# Tuning a minibinder for the cell shape determination protein CcmA

Target, bacterial CcmA: MEMLKRTKSENDITDPAPGPVSAAGKTIIGRQVAIDGGIQGSEDLVIEGTVRGSIELEKFHLTVGTKGKVEAEIRAGNVTVSGQLKGNINALDRVDITKDADFNGEIKTKRISVEDGAYLKAVIEVERESQKKVEPVSKTNDSFASAPGKEPIPLVSEGDKGK

Starting binder: GPPAAPYPGTLLIDLEEMPDVPRMKIEIERRPDGLLRIISAYYLPADAPEDEEDPSKWPPLRVVERDGVLYLVPAN

Structure prediction before any mutation:
Amino acid sequence: MEMLKRTKSENDITDPAPGPVSAAGKTIIGRQVAIDGGIQGSEDLVIEGTVRGSIELEKFHLTVGTKGKVEAEIRAGNVTVSGQLKGNINALDRVDITKDADFNGEIKTKRISVEDGAYLKAVIEVERESQKKVEPVSKTNDSFASAPGKEPIPLVSEGDKGK
Amino acid sequence: GPPAAPYPGTLLIDLEEMPDVPRMKIEIERRPDGLLRIISAYYLPADAPEDEEDPSKWPPLRVVERDGVLYLVPAN
């Protein structure tokens, strides 16, 4: 009775594979492509078209090309802006604003370069890496988890700190 | 605080080169004439409370220019 343990999917269909994984290549969004939504991936991304929404690349490199128009929340390892970008950048390592860039919004990063000639209006927070490493000294700052100035206290559930 | 003044040149910030400065907060704008204006630039000293958000408590940075490159350093 060898029901196929392959799964209860009796239809012998093969699910399409997810997109390419960790190839050495990069994904390029061409000039005539417009995306409204979220982009999530684990590889470098180059945008020469239009993107609105969010972009999450873990530790990989985002490049907004000279023809790119992006309005998004961005989380990436490195970000290079050579086109139009409006929104927030949270880069793990580095942001480069090149001379052809048109940027408006906020940037959080460890290192930043703003080339002469770039057009921008930005609030930039630069923070040196790893000031709060996970350490065996479980020194928590929860002594005032509910006291200072936070609006409604996050309900610290007793079951949540299992790590 | 330092006055906002337009600057030519490339701004570079790398806090690995500045062990006394774990965090900066900077507001900048490039004018239509292409000059970079630093509207405000402050840093949080290494010994400050990490939740201090009041800019009047953050010491100012100043601009140092060398060879067309702009750096931000404590104004002291």

All structures and binding effects here are computed predictions, and none comes from an experiment.

## 1. Lys25Asp

Lys25, in the binder's second strand, rests against the target's Val123 and Glu125. Does an aspartate here bring a predicted gain, a loss or no change?

Result: A gain, and this variant becomes the baseline.

Asp25 keeps only the Val123 contact, and the binder shifts. Its Met24 now pairs with target Ile124 instead of Val126, while its Leu15 and Glu16 reach target Lys110. The benefit may come from this realignment more than from any bond the aspartate makes.

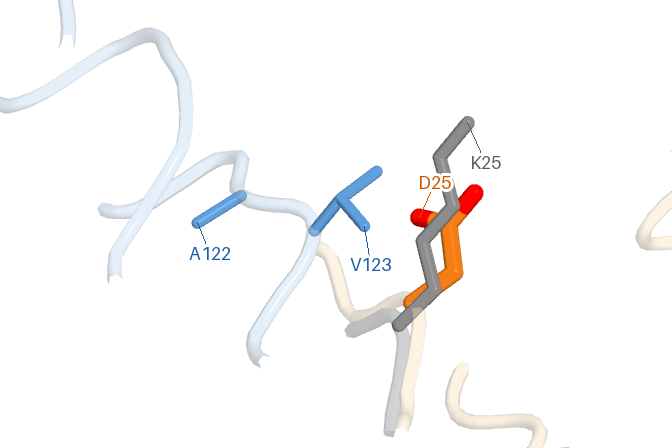
Lys25Asp beside target Ala122 and Val123, with the old side chain in gray, the new one in orange and target residues in blue. Only one of the repeated predictions is pictured each time, with dashes for its possible hydrogen bonds; the description keeps to bonds found in a majority of the models.

## 2. Arg23Ile, Glu27Trp and Leu36Lys

Binder Arg23 forms a salt bridge with target Glu125, Glu27 hydrogen-bonds to target Tyr119, and Leu36 lies against target Asp116. Would this variant be expected to outcompete the baseline?

Result: No, it would plausibly lose by a wide margin.

No reliable bound arrangement emerges. Losing the polar contacts along the second strand could be responsible, but the swaps cannot be judged separately.

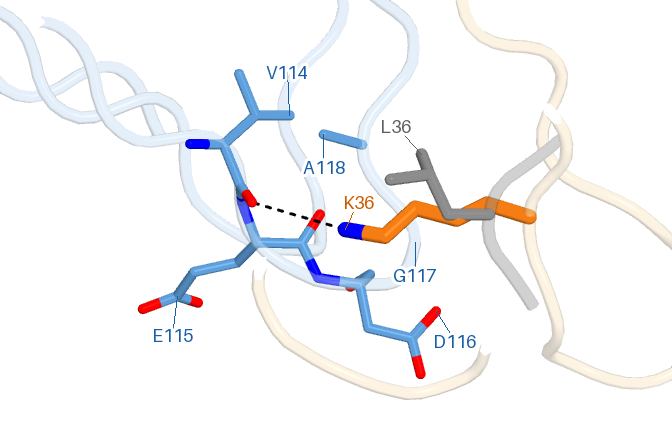
Leu36Lys near the target stretch from Val114 to Ala118.

## 3. Ile13Val, Met24Leu and Glu27Thr

Binder Ile13 and Met24 meet target Ile112 and Ile124, respectively, through both backbone and side chain. Glu27 touches target Tyr119 and Lys121. Is predicted binding better after these swaps, or not?

Result: Not. It is much worse.

The binder's placement becomes uncertain. The first two swaps preserve hydrophobic character, so shape may matter, though the shortened side chain at 27 could also contribute.

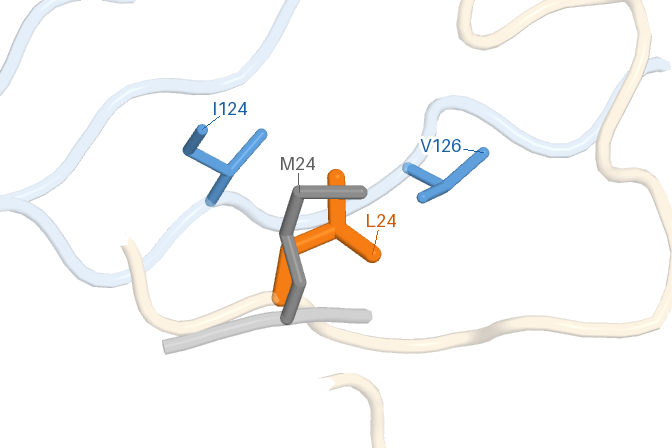
Met24Leu with target Ile124 and Val126.

## 4. Leu11Trp, Ile13Ser and Asp14Glu

In the binder's first strand, Leu11 and Ile13 pair with the backbone of target Val114 and Ile112, and Asp14 forms a salt bridge with target Arg111. Is this variant predicted to strengthen or weaken binding?

Result: To weaken it greatly.

The complex has no dependable structure. Added bulk at 11, lost hydrophobic surface at 13 or a longer acid at 14 might each disturb the strand.

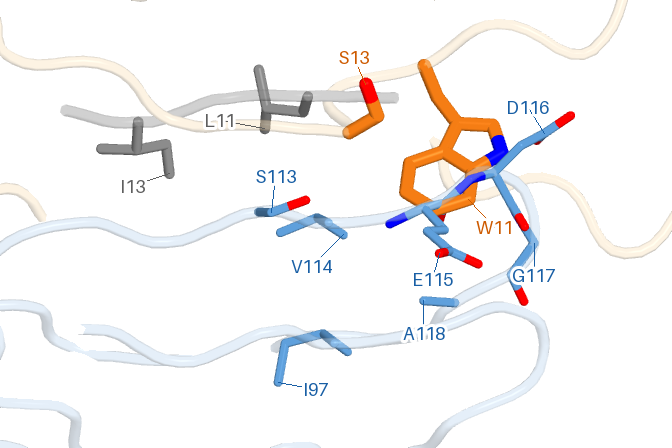
Ile13Ser and Leu11Trp near target Ile97 and Ser113 through Ala118.

## 5. Met24Lys

Binder Met24 hydrogen-bonds to the backbone of target Ile124 and leans on its side chain. Is lysine a neutral swap for predicted binding?

Result: No, it is highly detrimental.

The binder finds no convincing position. Lysine is long and flexible like methionine, but its charged tip probably sits poorly against a nonpolar isoleucine.

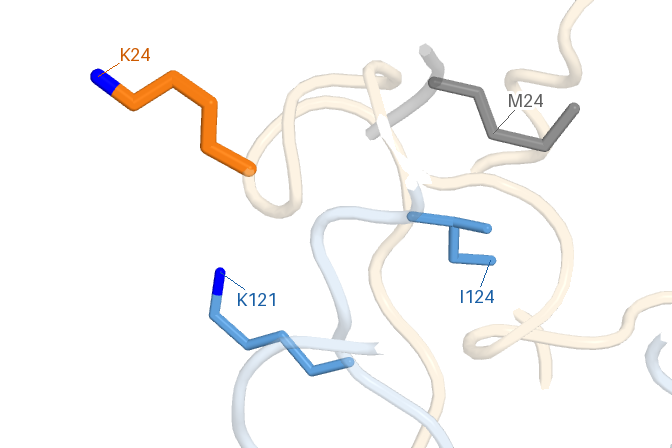
Met24Lys with target Lys121 and Ile124.

## 6. Leu11Phe

Binder Leu11 pairs with target Val114 through its backbone. Should we expect a gain, a loss or no change from phenylalanine?

Result: A large predicted loss.

The docking is unreliable. Since tryptophan here also belonged to a much weaker variant, there may be too little room for an aromatic ring.

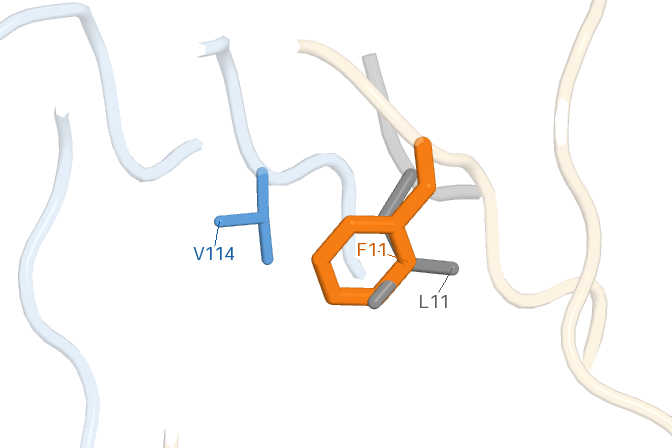
Leu11Phe beside target Val114.

## 7. Ile13Met

Binder Ile13 pairs with target Ile112 and nestles against it. Would a methionine variant outcompete the baseline in the predictions?

Result: No, it would likely fall far behind.

Again the bound geometry is unresolved. Hydrophobicity alone seems insufficient: isoleucine branches close to the backbone, which favors a strand, and methionine does not.

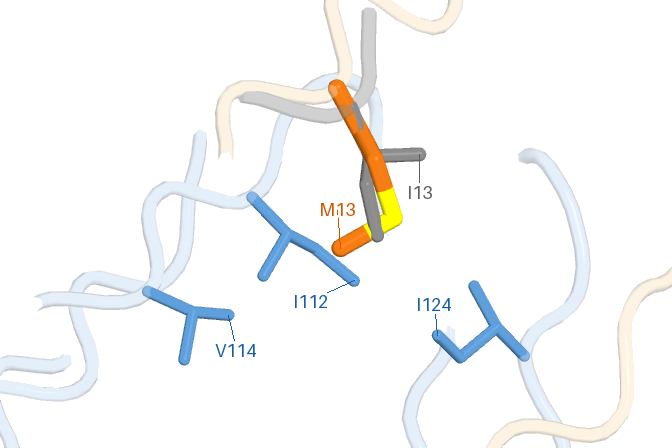
Ile13Met among target Ile112, Val114 and Ile124.

## 8. Arg23Phe

Binder Arg23 lies across target Val123 and Glu125, pairing its charge with the glutamate. Does predicted binding improve with phenylalanine, or not?

Result: It does not; it drops sharply.

Phe23 still touches Glu125 but gives up the salt bridge and the Val123 contact. A flexible, positive side chain probably suits this acidic neighbor better than a neutral ring.

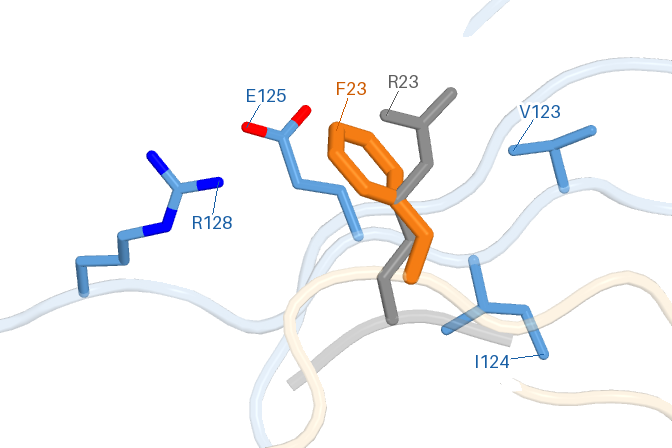
Arg23Phe with target Val123, Ile124, Glu125 and Arg128.

## 9. Glu16Tyr

Glu16, in a binder loop, forms a salt bridge with target Lys110. Is tyrosine predicted to strengthen or weaken binding?

Result: To weaken it severely.

No trustworthy complex appears. Tyrosine cannot replace the negative charge, which may help hold this end of the binder in place.

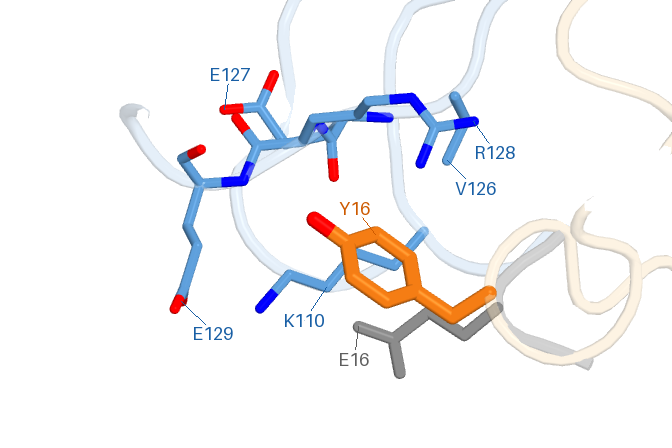
Glu16Tyr near target Lys110 and Val126 through Glu129.

## 10. Leu12Met, Glu29Gln and Arg66Lys

Binder Leu12 touches target Arg111 and Ser113, Glu29 touches target Tyr119, and Arg66 has no lasting target contact. Are these swaps neutral for predicted binding?

Result: No, they are detrimental.

Met12 and Gln29 keep the same partners, but binder Arg23, Met24 and Ile26 lose packing against target Val123, Ile124 and Leu120. That loosening could explain the decline, though no single swap can be blamed.

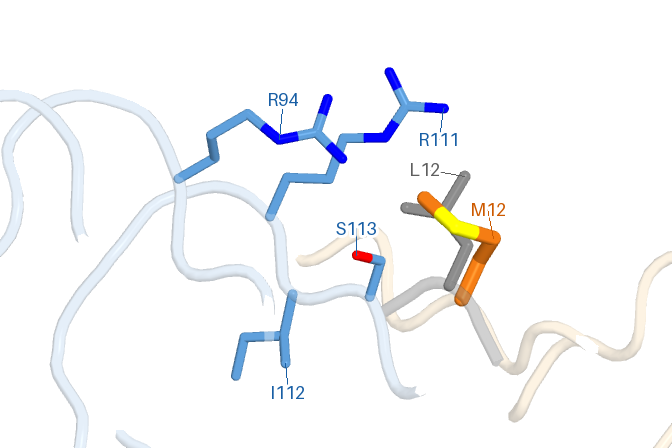
Leu12Met with target Arg94, Arg111, Ile112 and Ser113.

## 11. Ile13Val

Binder Ile13 contacts target Ile112 through backbone and side chain, and valine is just one carbon smaller. On its own, does this swap predict a gain, a loss or no change?

Result: A large loss.

Val13 retains the backbone pairing but no longer packs against Ile112. Taken with the methionine result, this suggests that both the length and the branching of isoleucine matter.

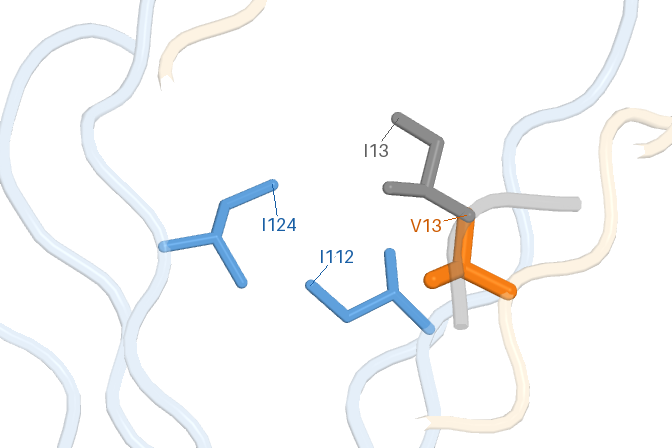
Ile13Val with target Ile112 and Ile124.

## 12. Arg30Ser

From a binder loop, Arg30 forms a salt bridge with target Asp100 and hydrogen-bonds to the backbone of target Asp100, Gly117 and Ala118. Would a serine variant be expected to beat the baseline?

Result: No, it would plausibly lose badly.

Only the backbone pairing with Ala118 survives. Serine is uncharged and presumably too short to link the two target loops.

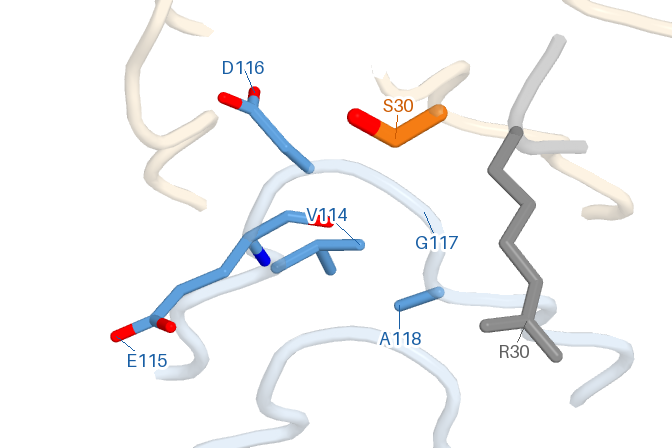
Arg30Ser near target Val114 through Ala118.

## 13. Tyr7Asp, Ile13Ala and Leu35Phe

Binder Tyr7 makes no persistent target contact, Ile13 sits against target Ile112, and Leu35 grazes target Asp116. Is predicted binding better with these swaps, or not?

Result: Not. It is far worse.

The binder cannot be placed with confidence. Alanine at 13 is the natural suspect, given the single swaps there, but the other two may share the blame.

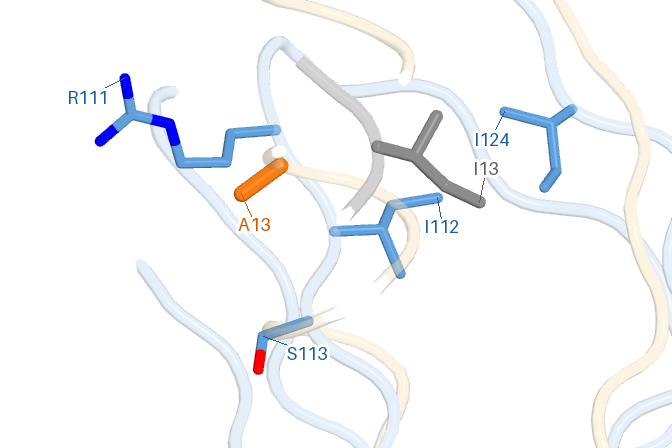
Ile13Ala with target Arg111, Ile112, Ser113 and Ile124.

## 14. Ala4Tyr, Arg23Lys and Leu35Arg

Binder Ala4 has no steady partner on the target, Arg23 touches target Val123 and forms a salt bridge with Glu125, and Leu35 brushes target Asp116. Is the variant predicted to strengthen or weaken binding?

Result: To strengthen it, so all three swaps join the baseline.

Lys23 stays against Val123 and Glu125, though without the salt bridge. Tyr4 makes no stable contact, and Arg35 only skims Asp116. Elsewhere, binder Glu16 and Arg30 gain salt bridges with target Arg111 and Asp102, while Glu27 loses its hydrogen bond to target Tyr119. The new charge pairs may help, but which swap is responsible remains open.

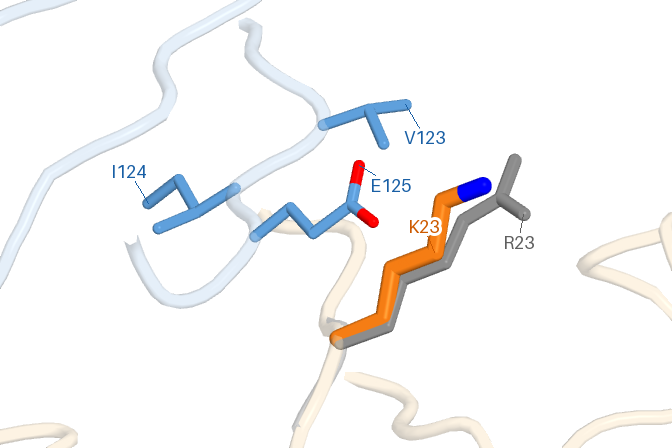
Arg23Lys with target Val123, Ile124 and Glu125.

## 15. Arg37Gln

Arg37, in the binder's third strand, has no consistent contact with the target. Is glutamine neutral as far as predicted binding goes?

Result: No, it is beneficial, and it is carried into the baseline.

Gln37 also stays clear of the target. Binder Leu15 and Glu29 pick up packing against target Lys110 and Tyr119, while Ile26 and Leu36 lose some contact. These exchanges do not clearly explain the gain, which is probably indirect.

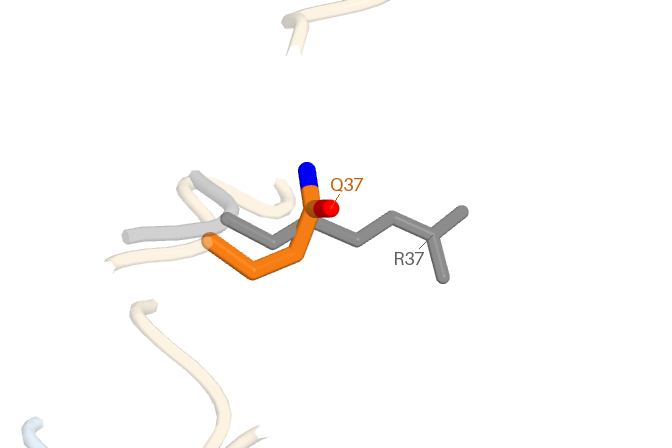
Arg37Gln, with no target residue close enough to be drawn.

## 16. Leu12Ala

Binder Leu12 rests on target Ser113. Does alanine give a predicted gain, a loss or no change?

Result: A large loss.

Ala12 makes only glancing contact with target Ile112 and Ser113. Binder Ile13 and Leu15 gain some packing, but Asp25 leaves target Val123 and Arg30 loses its salt bridge with target Asp102. Leucine's bulk may help seat the first strand, with effects across the interface.

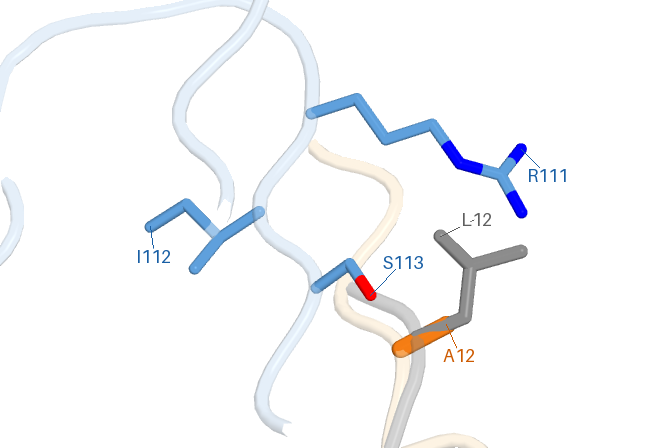
Leu12Ala with target Arg111, Ile112 and Ser113.

## What CcmA wants from a binder

The best design is variant 15, which carries Ala4Tyr, Arg23Lys, Lys25Asp, Leu35Arg and Arg37Gln. It has a confidently modelled interface and is predicted to bind far better than the starting binder.

Final binder: GPPYAPYPGTLLIDLEEMPDVPKMDIEIERRPDGRLQIISAYYLPADAPEDEEDPSKWPPLRVVERDGVLYLVPAN

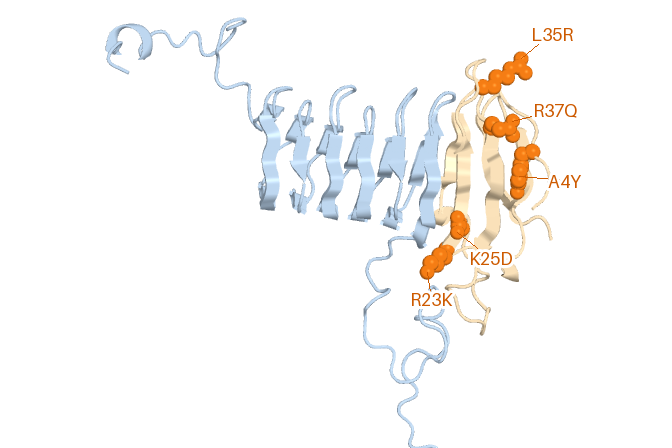
The whole final complex, with the target in pale blue, the binder in pale orange and the side chains that differ from the start as orange spheres.

The predictions favor two binder strands paired with the target's backbone, one along Ile112 to Val114 and the other along Leu120 to Val126. On the binder, they favor leucine at 11 and 12, isoleucine at 13 and methionine at 24. Binder Ile26 and Ile28, never swapped, add hydrophobic packing against target Ile124, Val114 and Leu120.

Around this core, the preferred binder residues complement the target's charges: Glu16 by Lys110, Arg30 by Asp100 and Asp102, and a lysine or arginine at 23 by Glu125. Asp25 and Gln37 are also favored, apparently for indirect reasons.

The swaps to avoid, according to the predictions, are aromatic rings at binder positions 11, 16 and 23, a positive charge at 24, much shorter side chains at 12 and 30, and even conservative replacements of Ile13.